The target is the toxin YoeB.

Target sequence: MNIEFTPEGWEDYLWFQQNDKAGLKRINLLIKSIQREPFDGLGKPEPLKHNLSGFWSRRITGEHRLVYAVEDDEIRVVMCRYHY

Starting antibody Fv, numbered sequentially along each chain: VH: EVQLVESGGGLVQPGGSLRLSCAASGFILRFASVNWVRQAPGKGLEWVGEIALKSGKVTTHYAESVKGRFTISRDDSKNSLYLQMNSLKTEDTAVYYCARRYFYTPSENGRKALNAPWGQGTTVTVSS VL: DIVMTQTPLSLSVTPGQPASISCKSSQSLLRSNGRTGLNWVLQKPGQSPQRLIYEVSNRYSGVPDRFSGSGSGTDFTLKISRVEAEDVGVYYCMQSKGYYTFGQGTKLEIK

The two are predicted to dock like this:
Amino acid sequence: MNIEFTPEGWEDYLWFQQNDKAGLKRINLLIKSIQREPFDGLGKPEPLKHNLSGFWSRRITGEHRLVYAVEDDEIRVVMCRYHY
Amino acid sequence: EVQLVESGGGLVQPGGSLRLSCAASGFILRFASVNWVRQAPGKGLEWVGEIALKSGKVTTHYAESVKGRFTISRDDSKNSLYLQMNSLKTEDTAVYYCARRYFYTPSENGRKALNAPWGQGTTVTVSS
Amino acid sequence: DIVMTQTPLSLSVTPGQPASISCKSSQSLLRSNGRTGLNWVLQKPGQSPQRLIYEVSNRYSGVPDRFSGSGSGTDFTLKISRVEAEDVGVYYCMQSKGYYTFGQGTKLEIK
Repeated sequence: MNIEFTPEGWEDYLWFQQNDKAGLKRINLLIKSIQREPFDGLGKPEPLKHNLSGFWSRRITGEHRLVYAVEDDEIRVVMCRYHY
Repeated sequence: EVQLVESGGGLVQPGGSLRLSCAASGFILRFASVNWVRQAPGKGLEWVGEIALKSGKVTTHYAESVKGRFTISRDDSKNSLYLQMNSLKTEDTAVYYCARRYFYTPSENGRKALNAPWGQGTTVTVSS
Repeated sequence: DIVMTQTPLSLSVTPGQPASISCKSSQSLLRSNGRTGLNWVLQKPGQSPQRLIYEVSNRYSGVPDRFSGSGSGTDFTLKISRVEAEDVGVYYCMQSKGYYTFGQGTKLEIK
């Protein structure tokens, strides 16, 4: 299953690449988990509500969440930094 | 309660311009891919164009019949999508809809689509 | 562009009887991930289109189980096991493998 980033999600990914390599490693593990089982697995997958209905989160750290949706053929990552 | 509401339709002369709006509620528009689809009187559905998220950026694509004349844009602060229509022709007369691509959610069979309803449409009439 | 061809274009059915609509695509709708981008949409008289079926055979929530979809590759079918008065309208197949294209529509009427 392909991974697509929004512009905001990609900027967050690049931030981890430059500033927090442990966090980047965690993100990569979460992405592999999502590709295998989009709604179960690592990081306490959780459906989001209200304006984020249809999105899911996975825990990167206490401060950071990976926020994504499953569309057609793809997993779309919209955030990797902070809480939503 | 995903909802899309089109507006801005009306009567316009050939060669004129019109801007349609698509207001979104119940989801964040900048995180979604959205299509414009139209239906001429008594005719079938025809795709007009798409604003999509691809490779870390926003992209737009158009049907050949409207390319160069129509432009899709977005105002994230208003959670709204626009279709700017220039150099209008009588064959552009139609009801115009906006529609979001659906998302998946879990089900007994692995996954199911969350319903992503079409808007109610807005009517454009191009006539002298 | 992927051309979608529906048959028949018009269908008149006695209530309680089955109906079948065929949709053929000019190329395979199978994606590299193994999913098939074939959808069915219904437009009831005076209404906007509503989604019926995604990925060949999956009903959206609220769609009655008398609607079923099947097919693969380039050949697809929508069946209504027992037509009811509320089923009247125009049925479109739509592909979502590329930029959307629609079949011509099949008008279903009650006779």

All structures and outcomes described here are model predictions, and none has been checked by experiment.

Round 1 makes the mutations heavy-chain S55N/light-chain S96R, and predicted affinity rises sharply. Heavy-chain Asn55 keeps the backbone hydrogen bond that serine made to target Glu4. Light-chain Ser96 had no stable partner, whereas arginine forms a salt bridge with Asp72 in an acidic target loop. That charge pair is a plausible source of the gain, although the mutations are not tested separately. The variant becomes the incumbent.

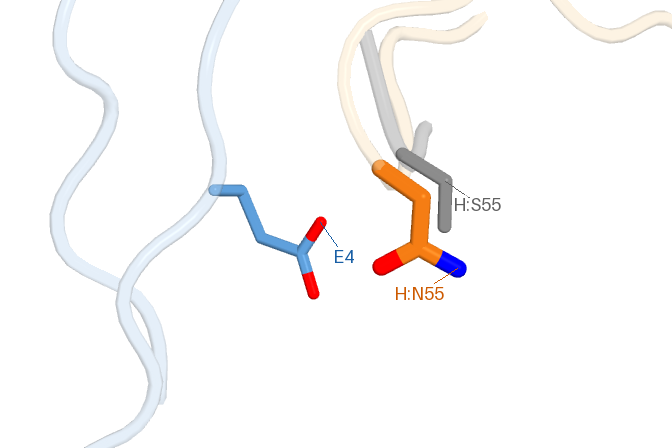
Heavy-chain S55N beside target Glu4, with the old side chain in gray, the new one in orange and the target in blue. Here and below, any dashes link polar atoms that lie close in one sampled model; the discussion ignores those that don't recur across predictions.

In round 2, heavy-chain F103L outperforms the incumbent in silico and is carried forward. Leucine lies against the same target residues as phenylalanine: Gly54, Phe55, Ala69 and Glu71. Heavy-chain Ser33 gains a hydrogen bond to target Arg76, and heavy-chain Arg101 now packs against Glu71, so the smaller hydrophobic side chain may let its neighbors settle closer.

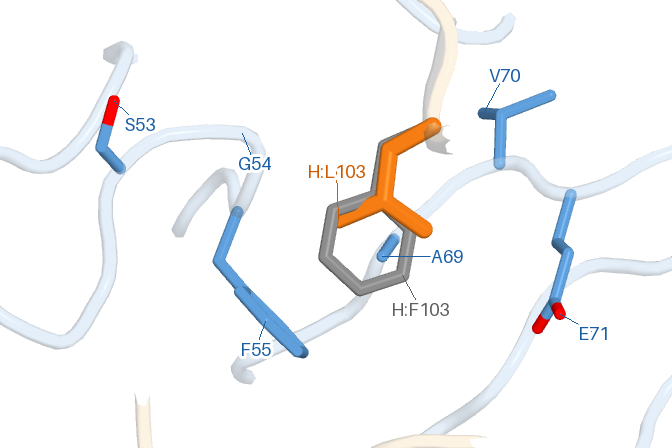
Heavy-chain F103L among target Gly54, Phe55, Ala69 and Glu71.

Round 3 tries heavy-chain F31S/L103N, and computed binding goes down steeply. In the incumbent, Phe31 covers target Leu52, Phe55 and Val78, while Leu103 covers the adjoining surface. The variant cannot be placed reliably on the target, so its contacts are unknown. Small polar side chains probably cannot replace this hydrophobic packing, and the pair is discarded.

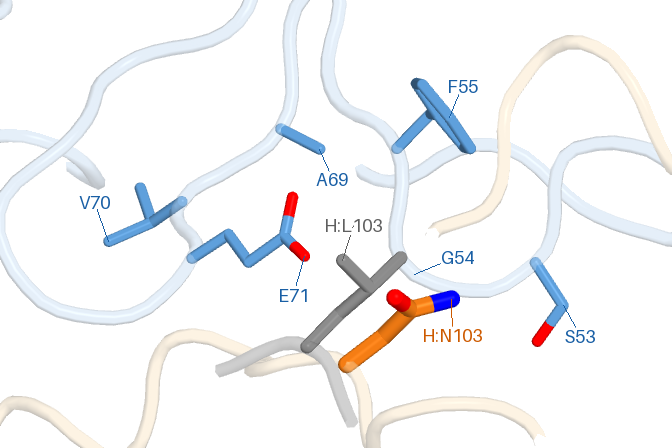
Heavy-chain L103N, overlaid on the incumbent's pose, with target Gly54, Phe55, Ala69 and Glu71.

With heavy-chain K57S/light-chain R96S, the round 4 variant is predicted to bind more weakly and is set aside. Heavy-chain position 57 only grazes target Phe5 and Pro7, whether lysine or serine. Light-chain Ser96 gives up the salt bridge to target Asp72, and heavy-chain Arg101 loses one to target Glu71. Removing positive charge near an acidic surface may explain the decline, but neither mutation can be blamed alone.

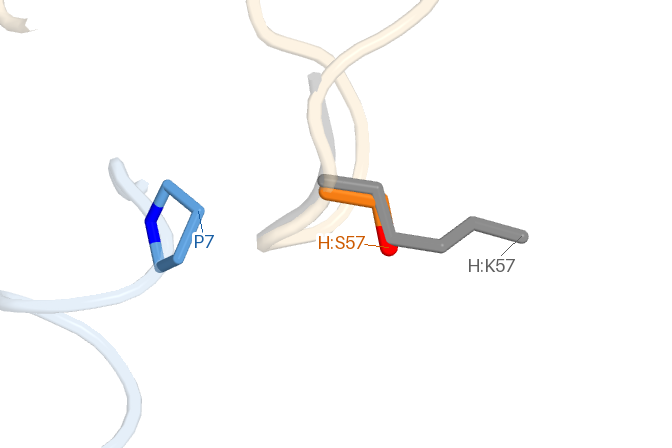
Heavy-chain K57S near target Pro7.

Round 5 introduces heavy-chain Y102P, which is predicted to bind far more tightly and becomes the incumbent. Neither tyrosine nor proline does more than brush target Glu71, but the contacts around them shift. Heavy-chain Tyr104 gains a hydrogen bond to target Asp72, heavy-chain Arg111 gains one to the Glu71 backbone, and light-chain Arg31 packs against Asp72. Heavy-chain Arg101 loses its contacts with Glu71 but also escapes the like charge of target Arg76. Proline restricts the backbone and may hold CDR-H3 in a shape that suits the acidic loop.

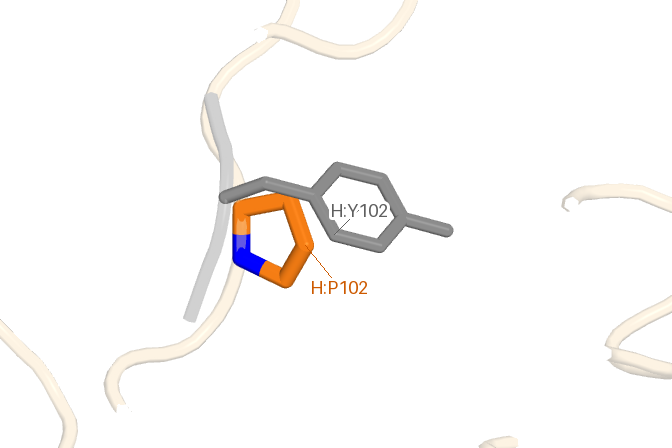
Heavy-chain Y102P, with no target residue near enough to be drawn.

Heavy-chain G56A, in round 6, leaves predicted affinity about level, so the incumbent stays. Glycine's main-chain hydrogen bond with target Phe5 disappears, as does the backbone bond from heavy-chain Leu53 to target Arg76. Alanine instead rests against target Trp10, and this packing may offset the lost bonds.

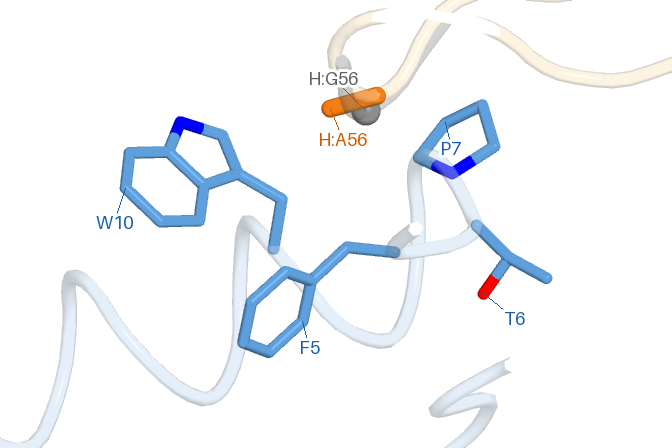
Heavy-chain G56A with target Phe5, Thr6, Pro7 and Trp10.

Round 7 combines heavy-chain G56A/light-chain R96S, a pair predicted to be tolerated but not advantageous, and it is not kept. Alanine again trades the bond with target Phe5 for contact with Trp10. Light-chain Ser96 scarcely reaches target Asp72, and the backbone bond to target Arg76 passes from heavy-chain Leu53 to heavy-chain Phe31. The salt bridge from light-chain Arg96 thus appears dispensable in this setting.

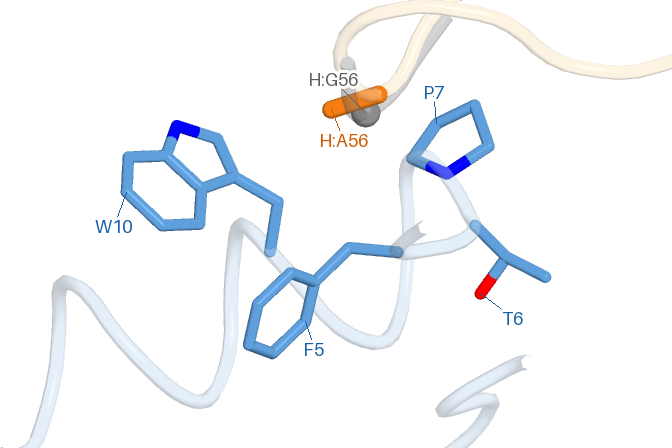
Heavy-chain G56A in the double mutant, near target Phe5, Pro7 and Trp10.

In round 8, heavy-chain L53I makes little difference to computed binding, and leucine is retained. Both isomers pack against target Thr6 and Arg76. Isoleucine lacks the backbone hydrogen bond to Arg76, which suggests that this bond contributes little.

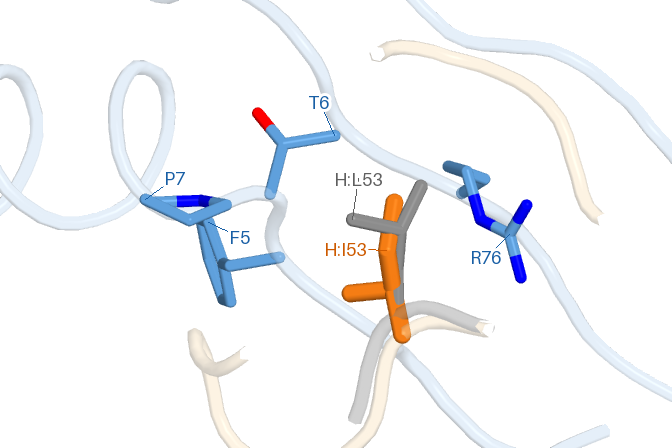
Heavy-chain L53I beside target Thr6 and Arg76.

Round 9 tests heavy-chain K54H, which roughly matches the incumbent in silico without replacing it. Lysine skirts target Glu4, Phe5 and Arg76, whereas histidine forms a hydrogen bond to Glu4. The backbone bond to Arg76 again moves from heavy-chain Leu53 to Phe31. Histidine's new bond may do little more than replace one to water.

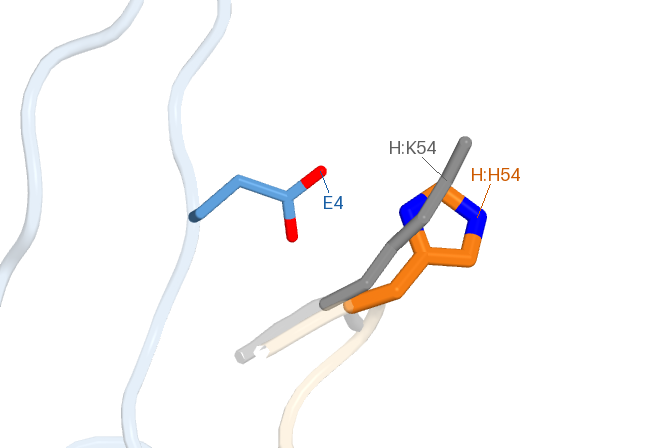
Heavy-chain K54H next to target Glu4.

Round 10 brings heavy-chain F31I/L103F, and predicted affinity falls sharply, leaving the incumbent in place. Ile31 keeps target Phe55 and Val78 and adds Thr6 and Arg76, but loses Leu52. Phe103 touches the same residues as leucine. Heavy-chain Ser33 gains hydrogen bonding to target Glu71, while heavy-chain Gly56 loses its bond with target Phe5 and heavy-chain Leu53 its packing against Arg76. Round 2 already favors leucine at 103, and a branched isoleucine may fit poorly where a flat ring lay, but their shares of the loss cannot be separated.

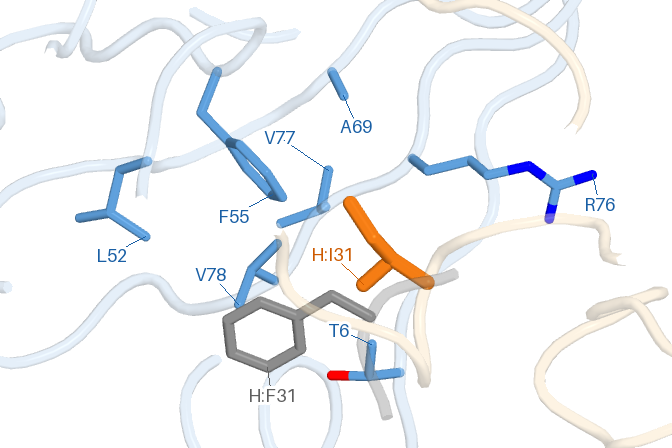
Heavy-chain F31I among target Thr6, Leu52, Phe55, Arg76 and Val78.

Heavy-chain G56L/P106R, in round 11, is predicted to be tolerated, with no gain to carry forward. Leu56 exchanges the main-chain bond with target Phe5 for packing against Phe5 and Trp10. Arg106 preserves proline's contacts with target Phe39 and Trp56 and adds a hydrogen bond to the Phe39 backbone. Both sites seem to have room for larger side chains, though opposing effects could be cancelling.

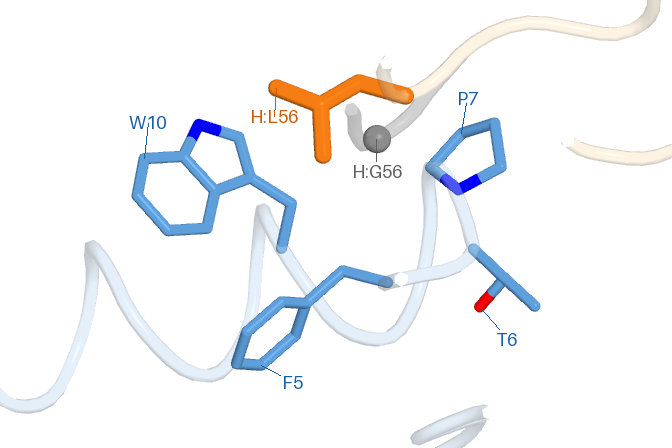
Heavy-chain G56L with target Phe5, Thr6, Pro7 and Trp10.

In round 12, heavy-chain F31W leaves computed binding essentially unchanged, and phenylalanine stays. Tryptophan covers the same target Leu52, Phe55 and Val78 and adds a hydrogen bond to target Glu8, while heavy-chain Ile28 loses its packing against target Asn51. Either aromatic ring appears to serve this hydrophobic patch.

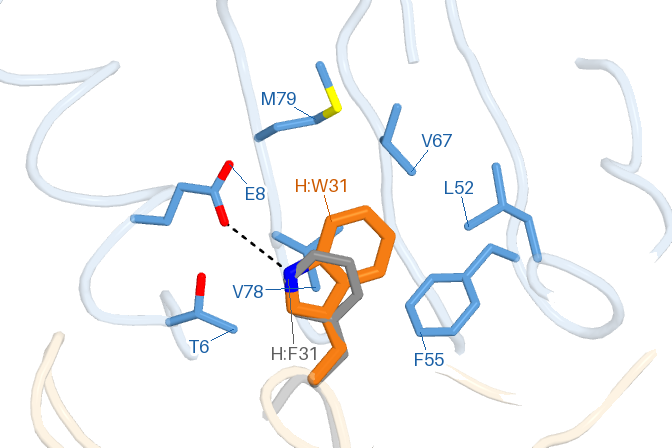
Heavy-chain F31W among target Glu8, Leu52, Phe55 and Val78.

Round 13 makes heavy-chain R111Y, which underperforms in silico and is dropped. Arginine donates hydrogen bonds to the backbone of target Glu71 and Asp72, whereas tyrosine lies against target Pro38 and Phe39. Heavy-chain Leu53 also loses its bond to target Arg76. The new packing apparently does not repay the loss of a positively charged donor at the acidic loop.

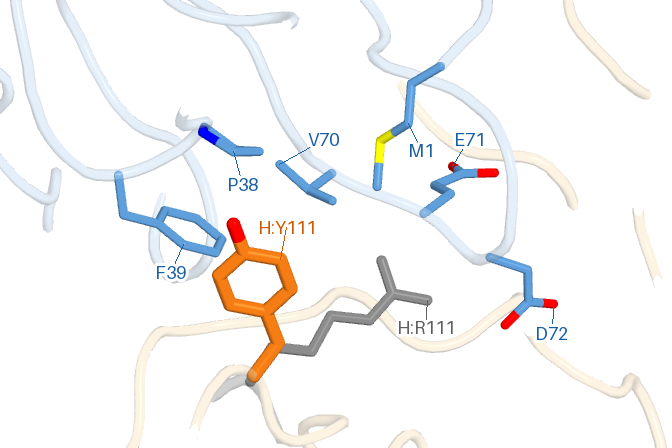
Heavy-chain R111Y with target Pro38, Phe39, Glu71 and Asp72.

With light-chain R31Y in round 14, predicted affinity holds steady and the incumbent remains. Tyrosine packs against target Asp72 and Asp73 as arginine does, but cannot form the salt bridge to Asp72. Covering the loop may matter more than charge at this position.

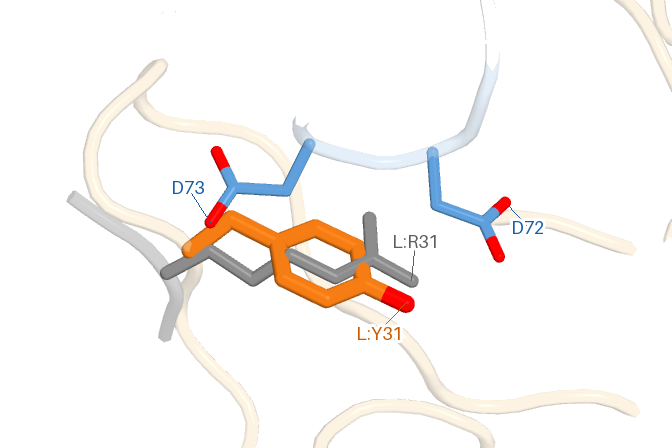
Light-chain R31Y beside target Asp72 and Asp73.

Round 15 joins heavy-chain L53I/light-chain R31Y, and computed binding hardly moves, so neither is adopted. Ile53 still meets target Thr6 and Arg76, and Tyr31 still meets target Asp72 and Asp73. With that packing preserved, losing both the backbone bond to Arg76 and the salt bridge to Asp72 seems to cost little.

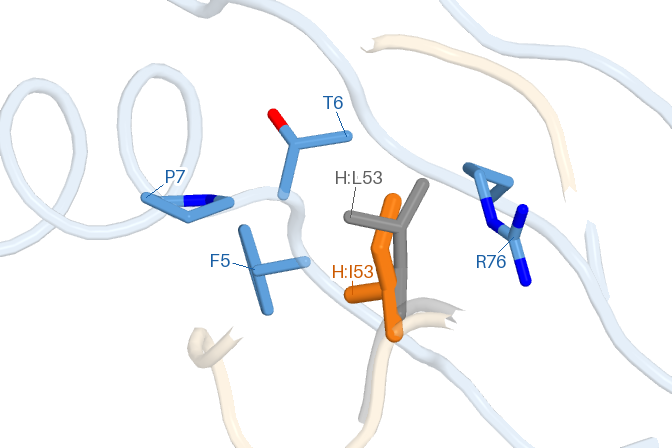
Heavy-chain L53I in the double mutant, near target Thr6 and Arg76.

In round 16, heavy-chain R111W is predicted to be damaging and is rejected. Tryptophan spreads over target Met1, Pro38, Phe39 and Val70 but gives up arginine's bonds to the Glu71 and Asp72 backbone. Heavy-chain Tyr104 loses its hydrogen bond to Asp72, although heavy-chain Lys54 gains a salt bridge to target Glu4. As with tyrosine, aromatic packing seems a poor substitute for polar bonds to this loop.

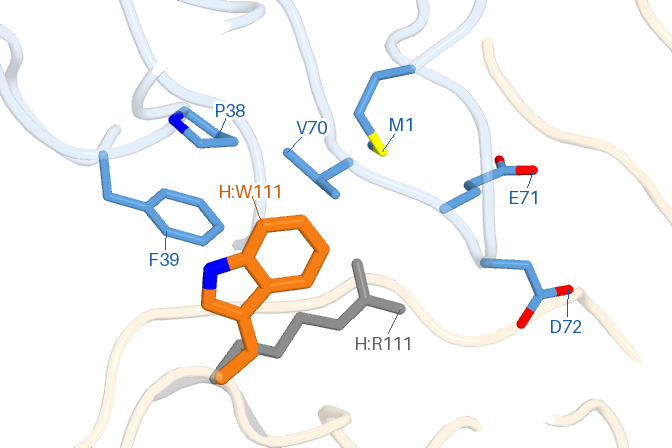
Heavy-chain R111W with target Met1, Pro38, Phe39, Val70, Glu71 and Asp72.

The best design is the incumbent from round 5, which carries heavy-chain S55N/Y102P/F103L and light-chain S96R and is predicted to bind far more tightly than the start.

Final sequence: VH: EVQLVESGGGLVQPGGSLRLSCAASGFILRFASVNWVRQAPGKGLEWVGEIALKNGKVTTHYAESVKGRFTISRDDSKNSLYLQMNSLKTEDTAVYYCARRPLYTPSENGRKALNAPWGQGTTVTVSS VL: DIVMTQTPLSLSVTPGQPASISCKSSQSLLRSNGRTGLNWVLQKPGQSPQRLIYEVSNRYSGVPDRFSGSGSGTDFTLKISRVEAEDVGVYYCMQRKGYYTFGQGTKLEIK

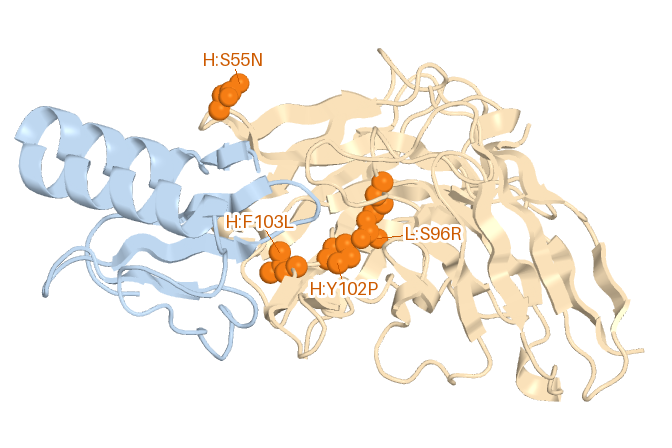
The whole final complex, with the target in pale blue, the binder in pale orange and the side chains that differ from the start as orange spheres.

The predictions favor a binder that covers YoeB's hydrophobic patch around Leu52, Phe55, Ala69 and Val78, using an aromatic ring at heavy-chain 31 and leucine in preference to phenylalanine at heavy-chain 103. At the acidic target loop from Glu71 to Asp73, they favor hydrogen-bond donors and positive charge, most clearly heavy-chain Arg111. Heavy-chain Arg101 and Tyr104 also engage this loop, and proline is preferred to tyrosine at heavy-chain 102, probably for the shape it gives CDR-H3. Light-chain Arg96 suits the same site, though its benefit seems to depend on context.

Heavy-chain positions 53, 54, 56 and 106 and light-chain 31 accept the substitutions tried without a predicted gain. The changes to avoid are aromatic residues at heavy-chain 111, small polar residues at heavy-chain 31 and 103 together, heavy-chain Ile31 paired with Phe103, and the joint loss of positive charge at heavy-chain 57 and light-chain 96.